The binder covered a mixed surface of methionine–tRNA ligase, where a hydrophobic patch of leucine and tryptophan lay alongside an acidic loop and a loop bearing asparagine and lysine. It was a nanobody (VHH) of 119 residues that used its three CDR loops and part of its framework. All structures and binding outcomes described here were computed predictions, not measurements.

Target sequence: MPEEYISIDEFMKVDLRIGYVKEAERIPGSNKLIKLIVDLGELGERQLVAGLGLWYSPEDLKNKYIVVVANLKPKKFRGYISQGMLLAADNEDGVPVLLTVEKPVKPGSKVR

Starting binder: DVQLVESGGGLVQAGGSLRLSCAASGFTFSKYPMYWGRQAPGKGREWVSGIGRKGRYTAYAKSVKGRFTISRDNAKNTLYLQMNNLKPEDTALYYCARAEWWDLDFDYWGQGTQVTVSS

The two are predicted to dock like this:
């Protein structure tokens, strides 16, 4: 059982969107952090910082659809502002696997 | 009480091979992804390779891909790094490391084993 239930109203507070990764590059001085420029359609382009770099290269991430939490408070990582958070599932090896869409959708599309 | 002890380093000529080992104790080794890093004199720590908890997924830095092979033996609580076609730029202190989660900093690492590659 989950530790605690939430209501549908609580879930709906999280703004989940499909983003399209236009650019990706490693942050200097970090093996883990990758900076992403993500097209979120009507929300514009956003910079995200993700700690996927031990398992994903920038080349693996560029031109990929991802699921983004779009209403997180911005946070700095090594001087770079992250304006959201991508979502990944952990596989049985403890390795992150990105969430995406089965078929292309317009960047900025709502996930509910 | 977590301990990671590296061995297998040494002096080798360019083009040679070495196999590093990392003996783990004080935790359930098979529950953790594991990593190799290195630090050359006067340089920061560099990630070299990672392996998932069951060994099904591996990743390598571009500078070593195709030359180095990471593996693990969960029954022996041991992590390995097979290094082939060694180059002088591979000279470094090599250490194994653990992180609680893939997006967190390493929480434990060994003292390292020195690899010196002569030209």
């Amino acid at each position: 059982m989950p530790e605690e239930y939430i209501s549908i109203d609580e879930f709906m507070k999280v703004d989940l969107r499909i983003g399209y990764v236009k650019e990706a590059e490693r942050i200097p001085g970090s093996n883990k952090l990758i900076k992403l420029i993500v097209d979120l359609g009507e929300l514009g382009e956003r910079q995200l910082v993700a700690g996927l770099g031990l398992w994903y290269s920038p080349e693996d991430l560029k031109n990929k659809y991802i699921v983004v939490v779009a209403n997180l408070k911005p946070k700095k990582f090594r001087g770079y502002i992250s304006q959201g958070m991508l979502l990944a599932a952990d596989n049985e090896d403890g390795v992150p696997v990105l969430l995406t869409v089965e078929k292309p959708v317009k960047p900025g599309s709502k996930v509910r | 009480d977590v301990q990671l002890v590296e061995s297998g380093g040494g002096l080798v000529q360019a083009g040679g091979s070495l196999r590093l080992s990392c003996a783990a104790s004080g935790f359930t080794f098979s529950k953790y992804p594991m990593y190799w890093g290195r630090q050359a004199p006067g340089k920061g720590r560099e990630w070299v390779s990672g392996i998932g908890r069951k060994g099904r997924y591996t990743a390598y830095a571009k500078s070593v891909k195709g030359r180095f092979t990471i593996s693990r033996d969960n029954a022996k609580n041991t992590l390995y790094l097979q290094m082939n076609n060694l180059k002088p730029e591979d000279t470094a202190l090599y250490y194994c490391a653990r992180a609680e989660w893939w997006d967190l900093d390493f929480d434990y690492w060994g003292q390292g084993t020195q690899v010196t590659v002569s030209s």

Numbering is sequential along each chain and follows no antibody scheme. Initially, binder Tyr35 lay against target Leu54 and Trp55, while CDR2 met target Glu92 and Asp93. Each design introduced replacements into the best binder so far, termed the baseline.

## Design 1: D103Y/F106L

When D103Y/F106L was introduced, predicted binding stayed about the same. In CDR3, Tyr103 rested on target Met85, whereas the aspartate had only grazed the target. Leu106, however, lost the phenylalanine's packing against target Leu54. The changes may have offset each other, and neither was kept.

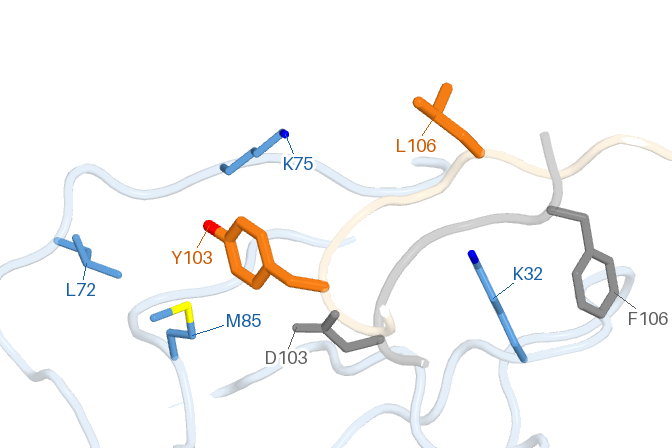
D103Y/F106L near target Lys32, Lys75 and Met85, with the old binder laid onto the new pose (old side chains gray, new ones orange, target residues blue). Dashes in these pictures mark polar contacts in a single prediction; only those that persist from model to model count as bonds in the text.

## Design 2: P33L/R53K

The binder with P33L/R53K was a stronger predicted hit than the baseline. In CDR1, Pro33 had packed only against target Gly94, but leucine also reached Trp55 and Val95, plausibly covering more nonpolar surface. In CDR2, Lys53 preserved the main-chain hydrogen bond with target Asp93 and exchanged packing on Glu92 for Gly94. Both replacements were carried forward, their separate contributions unresolved.

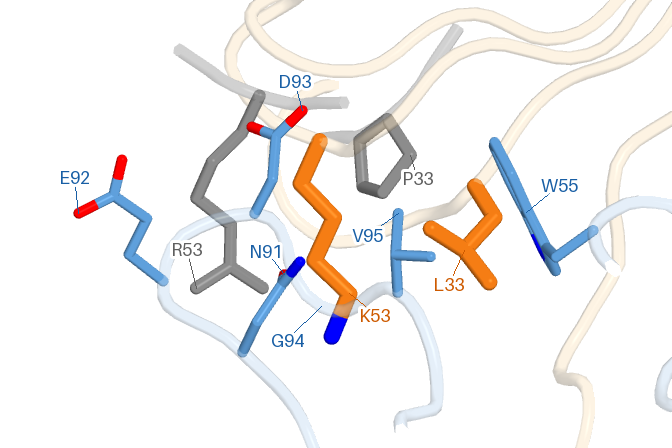
P33L/R53K with target Trp55 and the stretch from Asn91 to Val95.

## Design 3: G52V/T58M/L104Y

The G52V/T58M/L104Y variant was predicted to bind far worse and was discarded. It could not be placed reliably on the target. Binder Gly52 and Thr58 had made only glancing contact, while Leu104 had nestled against target Leu33, Val49, Ala50 and Phe77. Larger side chains may have crowded the interface, but no single replacement could be blamed.

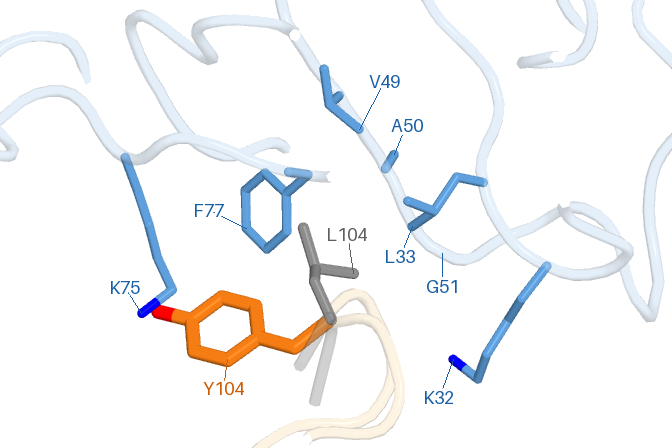
L104Y among target Leu33, Val49, Ala50 and Phe77.

## Design 4: R56I/A99V/F106E

Introducing R56I/A99V/F106E improved predicted binding. Binder Ile56 kept the backbone hydrogen bond to target Asp93 and packed against it as well as Glu92. In CDR3, Val99 pressed on target Lys32 and Leu54, which alanine had scarcely reached. Glu106 formed a salt bridge with target Arg78, where phenylalanine had by then only brushed Lys32. Closer packing and charge pairing could both have helped, and all three replacements entered the baseline.

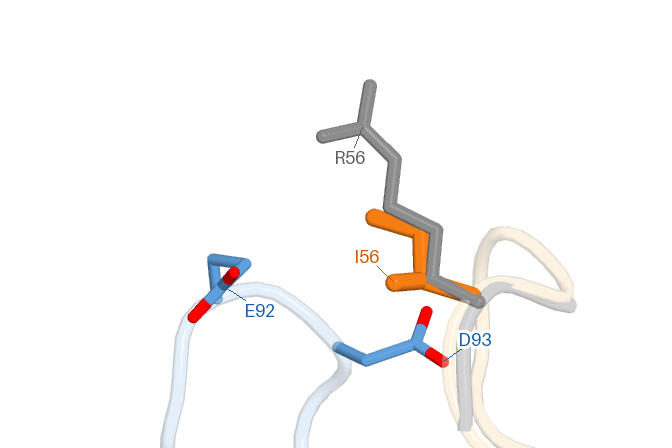
R56I beside target Glu92 and Asp93.

## Design 5: G52V/W101Y/D103I

The binder with G52V/W101Y/D103I was a far weaker predicted hit, with no dependable pose, and was dropped. Binder Trp101 had packed against target Leu52, Ala88 and Pro96 and hydrogen-bonded to Asp90, while binder Asp103 had made a backbone hydrogen bond to target Lys32. The recurrence of G52V in a large loss cast suspicion on it without isolating it.

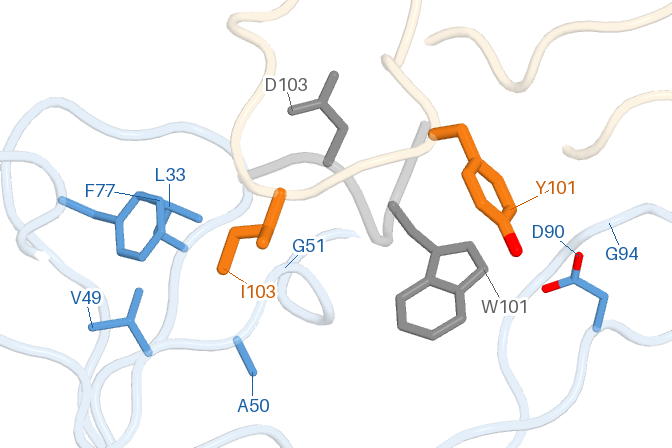
W101Y/D103I laid onto the earlier design's pose, near target Leu33, Gly51, Phe77 and Asp90.

## Design 6: W101M

The W101M variant bound worse in the model and was not kept. Methionine only skimmed target Asp90, losing the tryptophan's hydrogen bond there and its packing on target Leu52, Ala88 and Pro96. This site appeared to suit the indole, which combines a broad nonpolar face with a hydrogen-bond donor.

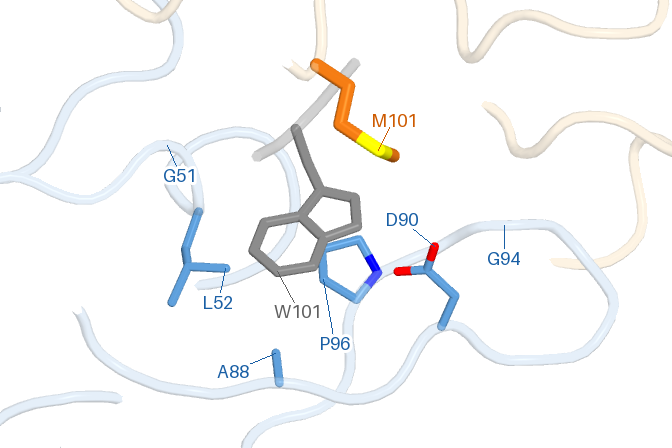
W101M with target Leu52, Ala88, Asp90 and Pro96.

## Design 7: D103S

With D103S introduced, computed binding stayed about the same, and the baseline stood. Serine retained the backbone hydrogen bond to target Lys32, suggesting that the carboxylate was dispensable. Nearby, binder Leu104 lost packing on target Leu33, Ala50 and Phe77, while it and binder Asp105 gained contact with target Lys75.

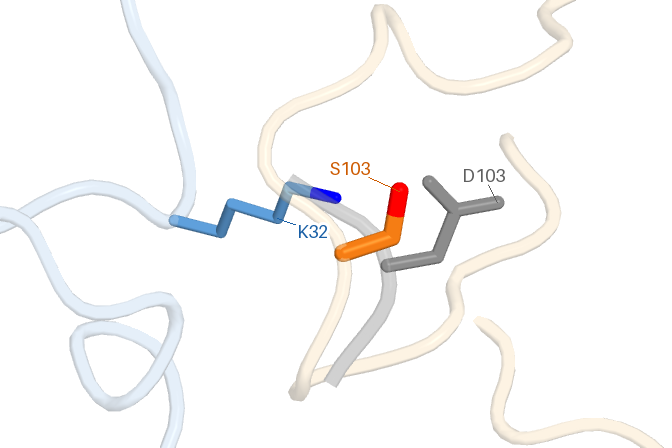
D103S beside target Lys32.

## Design 8: G50Y

The binder with G50Y was a stronger predicted hit and became the baseline. Gly50 in CDR2 had hardly touched target Trp55, whereas tyrosine packed against it. Binder Val99 and Trp101 also gained contact with that tryptophan as binder Ala59 lost it. The added ring probably filled a gap beside the hydrophobic patch.

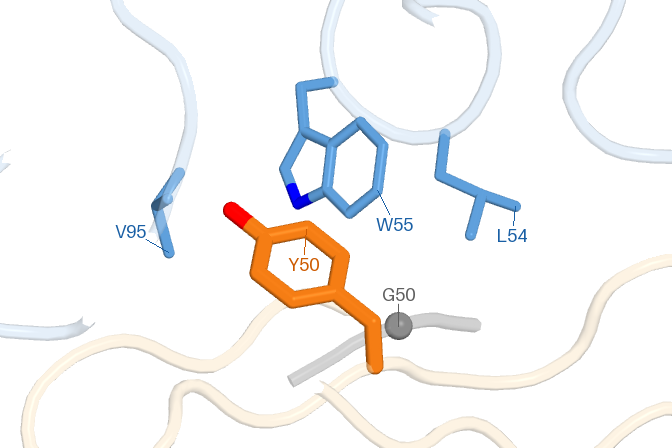
G50Y with target Leu54, Trp55 and Val95.

## Design 9: L33I

The L33I variant was predicted to bind about as well. Like leucine, binder Ile33 lay against target Trp55, Gly94 and Val95, so the branching of the aliphatic chain seemed to matter little. Leucine was retained.

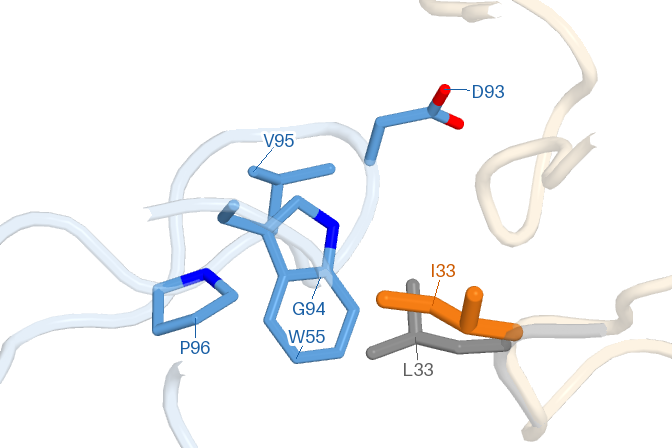
L33I with target Trp55, Gly94 and Val95.

## Design 10: D107S

When D107S was introduced, predicted binding weakened. Asp107 in CDR3 had packed against target Lys32 and formed a salt bridge with it, but serine made no lasting target contact. The bridge from binder Glu106 to target Arg78 also disappeared. Lost charge pairing was the likely cause, and aspartate was kept.

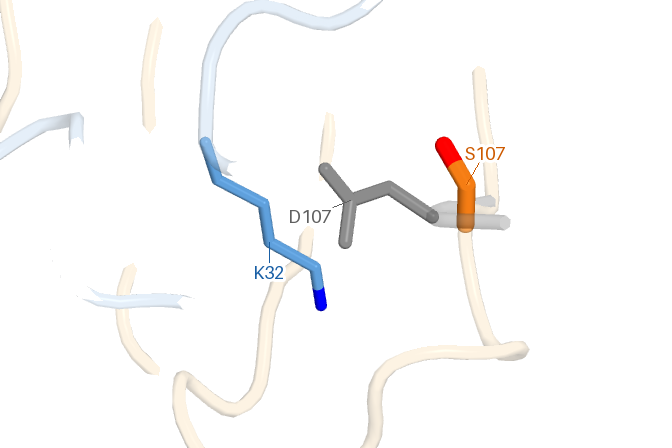
D107S near target Lys32.

## Design 11: L33P/Y50G/E106N

The binder with L33P/Y50G/E106N was a far weaker predicted hit and was set aside. Restoring proline and glycine removed the packing of both positions on target Trp55, and neutral Asn106 lost the salt bridge to target Arg78. Design 8 suggested that removing binder Tyr50 explained part of the decline.

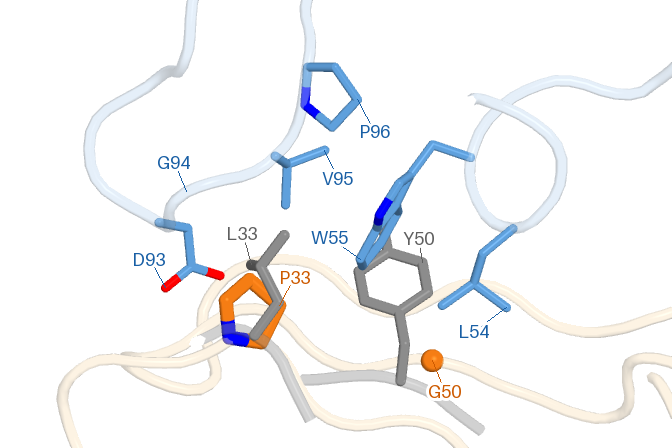
L33P/Y50G with target Leu54, Trp55, Gly94 and Val95.

## Design 12: Y57T

The Y57T variant bound about as well in the model and was not adopted. Tyr57 in CDR2 had lain along target Asn91 to Asp93 and hydrogen-bonded to Glu92. Threonine kept the backbone bond to target Asp93, added a side-chain bond to it and packed on Val95, apparently compensating for the missing ring.

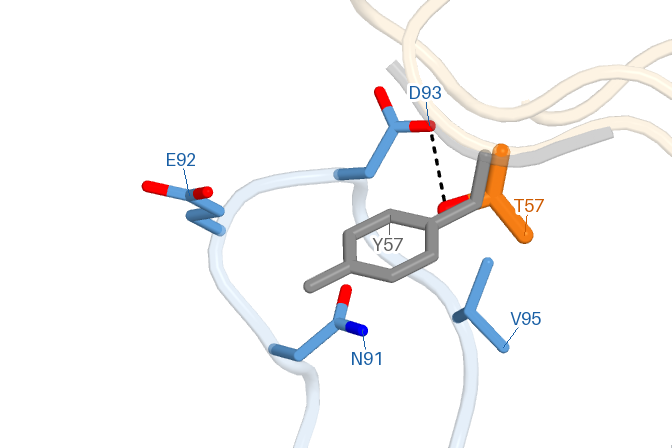
Y57T with target Asn91, Glu92, Asp93 and Val95.

## Design 13: D105E

Introducing D105E left predicted binding about the same, and the baseline was unchanged. The longer CDR3 side chain formed a salt bridge with target Lys75, which aspartate had only grazed. The contacts did not explain why this brought no gain.

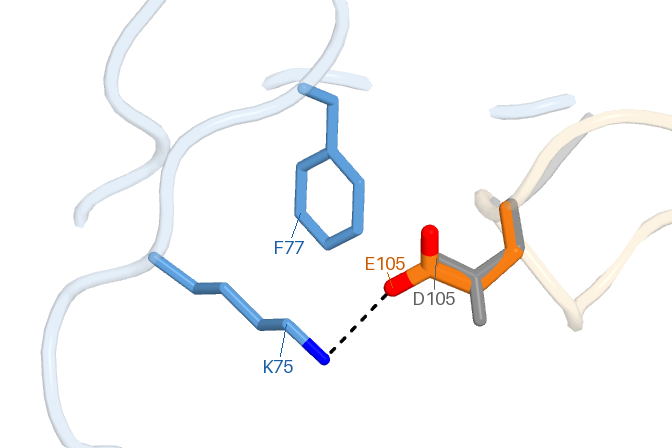
D105E near target Lys75 and Phe77.

## Design 14: K53H/V99E

The binder with K53H/V99E was a far weaker predicted hit and was rejected. His53 reproduced the lysine's contacts. Glu99 gained a salt bridge to target Lys32 but gave up valine's packing on Lys32, Leu54 and Trp55, and binder Tyr35 lost its hold on target Asn31. A charge beside the hydrophobic patch was the likelier cause, although it was not tested alone.

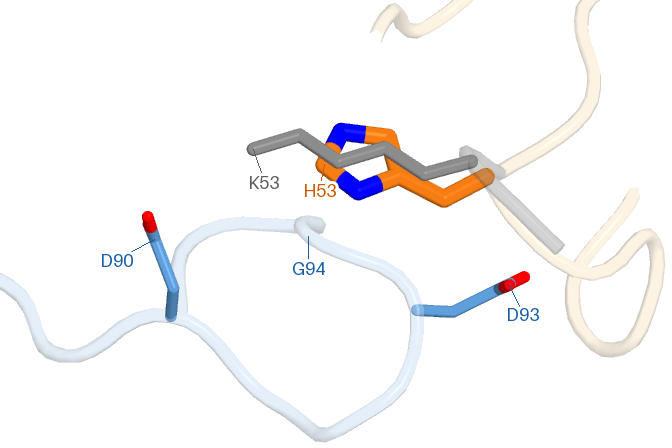
K53H with target Asp90, Asp93 and Gly94.

## Design 15: G52R

The G52R variant was predicted to bind far worse, so glycine stayed. Arginine formed a salt bridge with target Asp93, but the neighboring binder Lys53 lost its backbone hydrogen bonds to that residue. Together with both designs containing G52V, this suggested that a side chain here disrupted the close fit of CDR2 around the acidic loop.

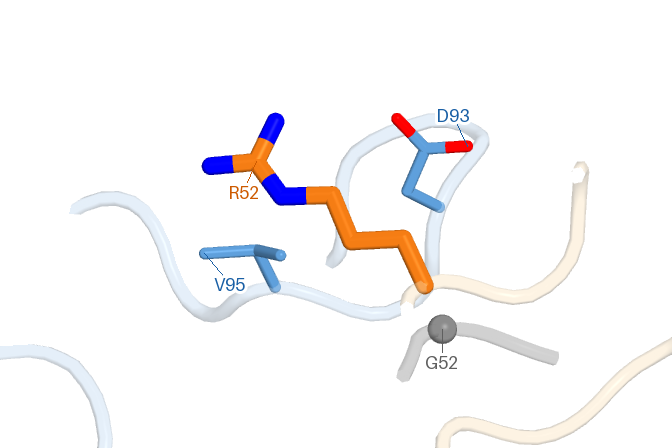
G52R beside target Asp93 and Val95.

## Design 16: I56G/T58I

With I56G/T58I introduced, computed binding weakened, and neither replacement was kept. Gly56 retained the backbone hydrogen bond to target Asp93 but lost isoleucine's packing, and binder Tyr57 lost its own backbone bond there. Position 58 made no stable target contact before or after. CDR2 may have loosened, though either replacement could have contributed.

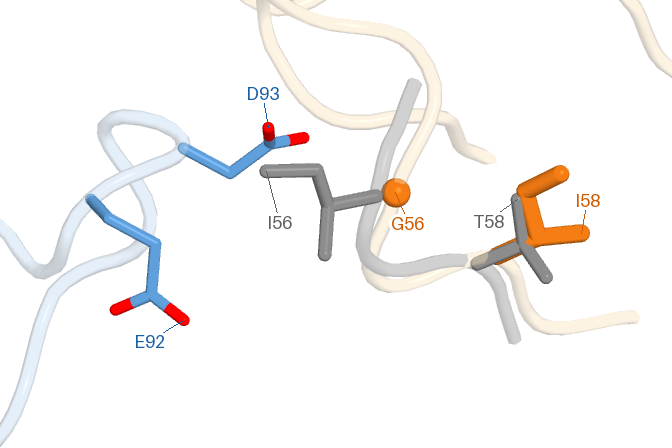
I56G/T58I with target Glu92 and Asp93.

## Design 17: K53R/I56K/E106N

The binder with K53R/I56K/E106N was a weaker predicted hit and was not carried forward. Arg53 added a salt bridge to target Asp90, and Lys56 packed on target Glu92 and Asp93. These gains were perhaps outweighed as Asn106 lost the bridge to target Arg78 and binder Tyr57 disengaged from target Glu92.

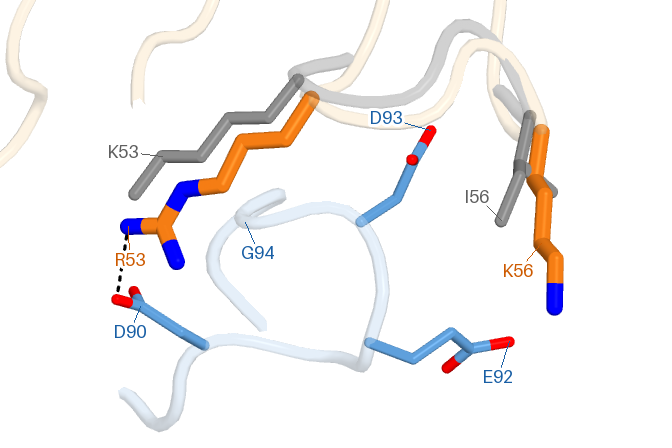
K53R/I56K with target Asp90, Glu92, Asp93 and Gly94.

## Design 18: W102D/D105Y/E106V

The W102D/D105Y/E106V variant bound far worse in the model and was discarded. Binder Trp102 had only brushed target Met85, and aspartate found no steady partner. Tyr105 gained a backbone hydrogen bond to target Lys32, while Val106 could not pair with target Arg78. Every design removing Glu106 had fared worse, though always with other replacements present.

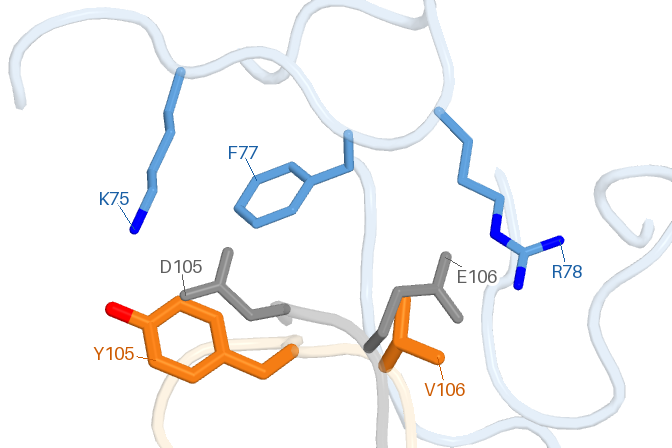
D105Y/E106V with target Lys75, Phe77 and Arg78.

## The resulting binder

Design 8 was the best overall. It carried P33L/G50Y/R53K/R56I/A99V/F106E and was predicted to bind far better than the starting binder, with a confidently modelled interface.

Final sequence: DVQLVESGGGLVQAGGSLRLSCAASGFTFSKYLMYWGRQAPGKGREWVSYIGKKGIYTAYAKSVKGRFTISRDNAKNTLYLQMNNLKPEDTALYYCARVEWWDLDEDYWGQGTQVTVSS

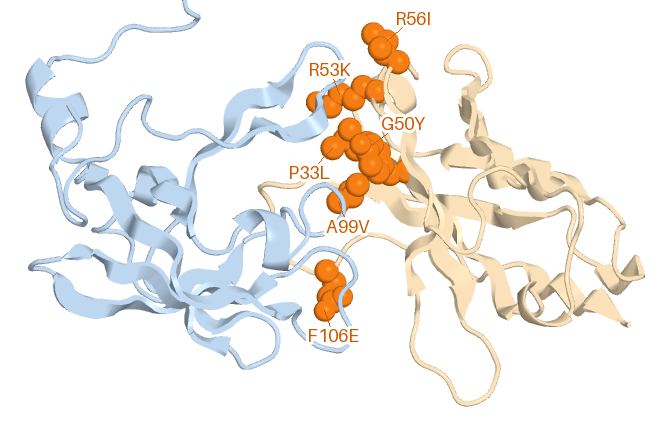
The whole final complex, with the target pale blue, the binder pale orange and side chains that differ from the start as orange spheres.

The predictions favored nonpolar cover for target Trp55, supplied by leucine or isoleucine at binder position 33, tyrosine at 50, valine at 99 and tryptophan at 101, which also hydrogen-bonded to target Asp90. Binder Tyr35 and Trp47, never varied, covered target Asn31 and Leu54. At target Asp93, the predictions favored backbone hydrogen bonds from binder residues 53 to 57, with glycine at 52. Acidic side chains at binder 107 and, less certainly, 106 suited target Lys32 and Arg78, respectively.

Binder positions 57, 103 and 105 tolerated threonine, serine and glutamate, respectively. The predictions argued against adding a side chain at 52, shrinking 50 or 101, neutralizing 107, and probably neutralizing 106 or charging 99. They did not favor new salt bridges gained at the expense of hydrophobic packing or backbone hydrogen bonds.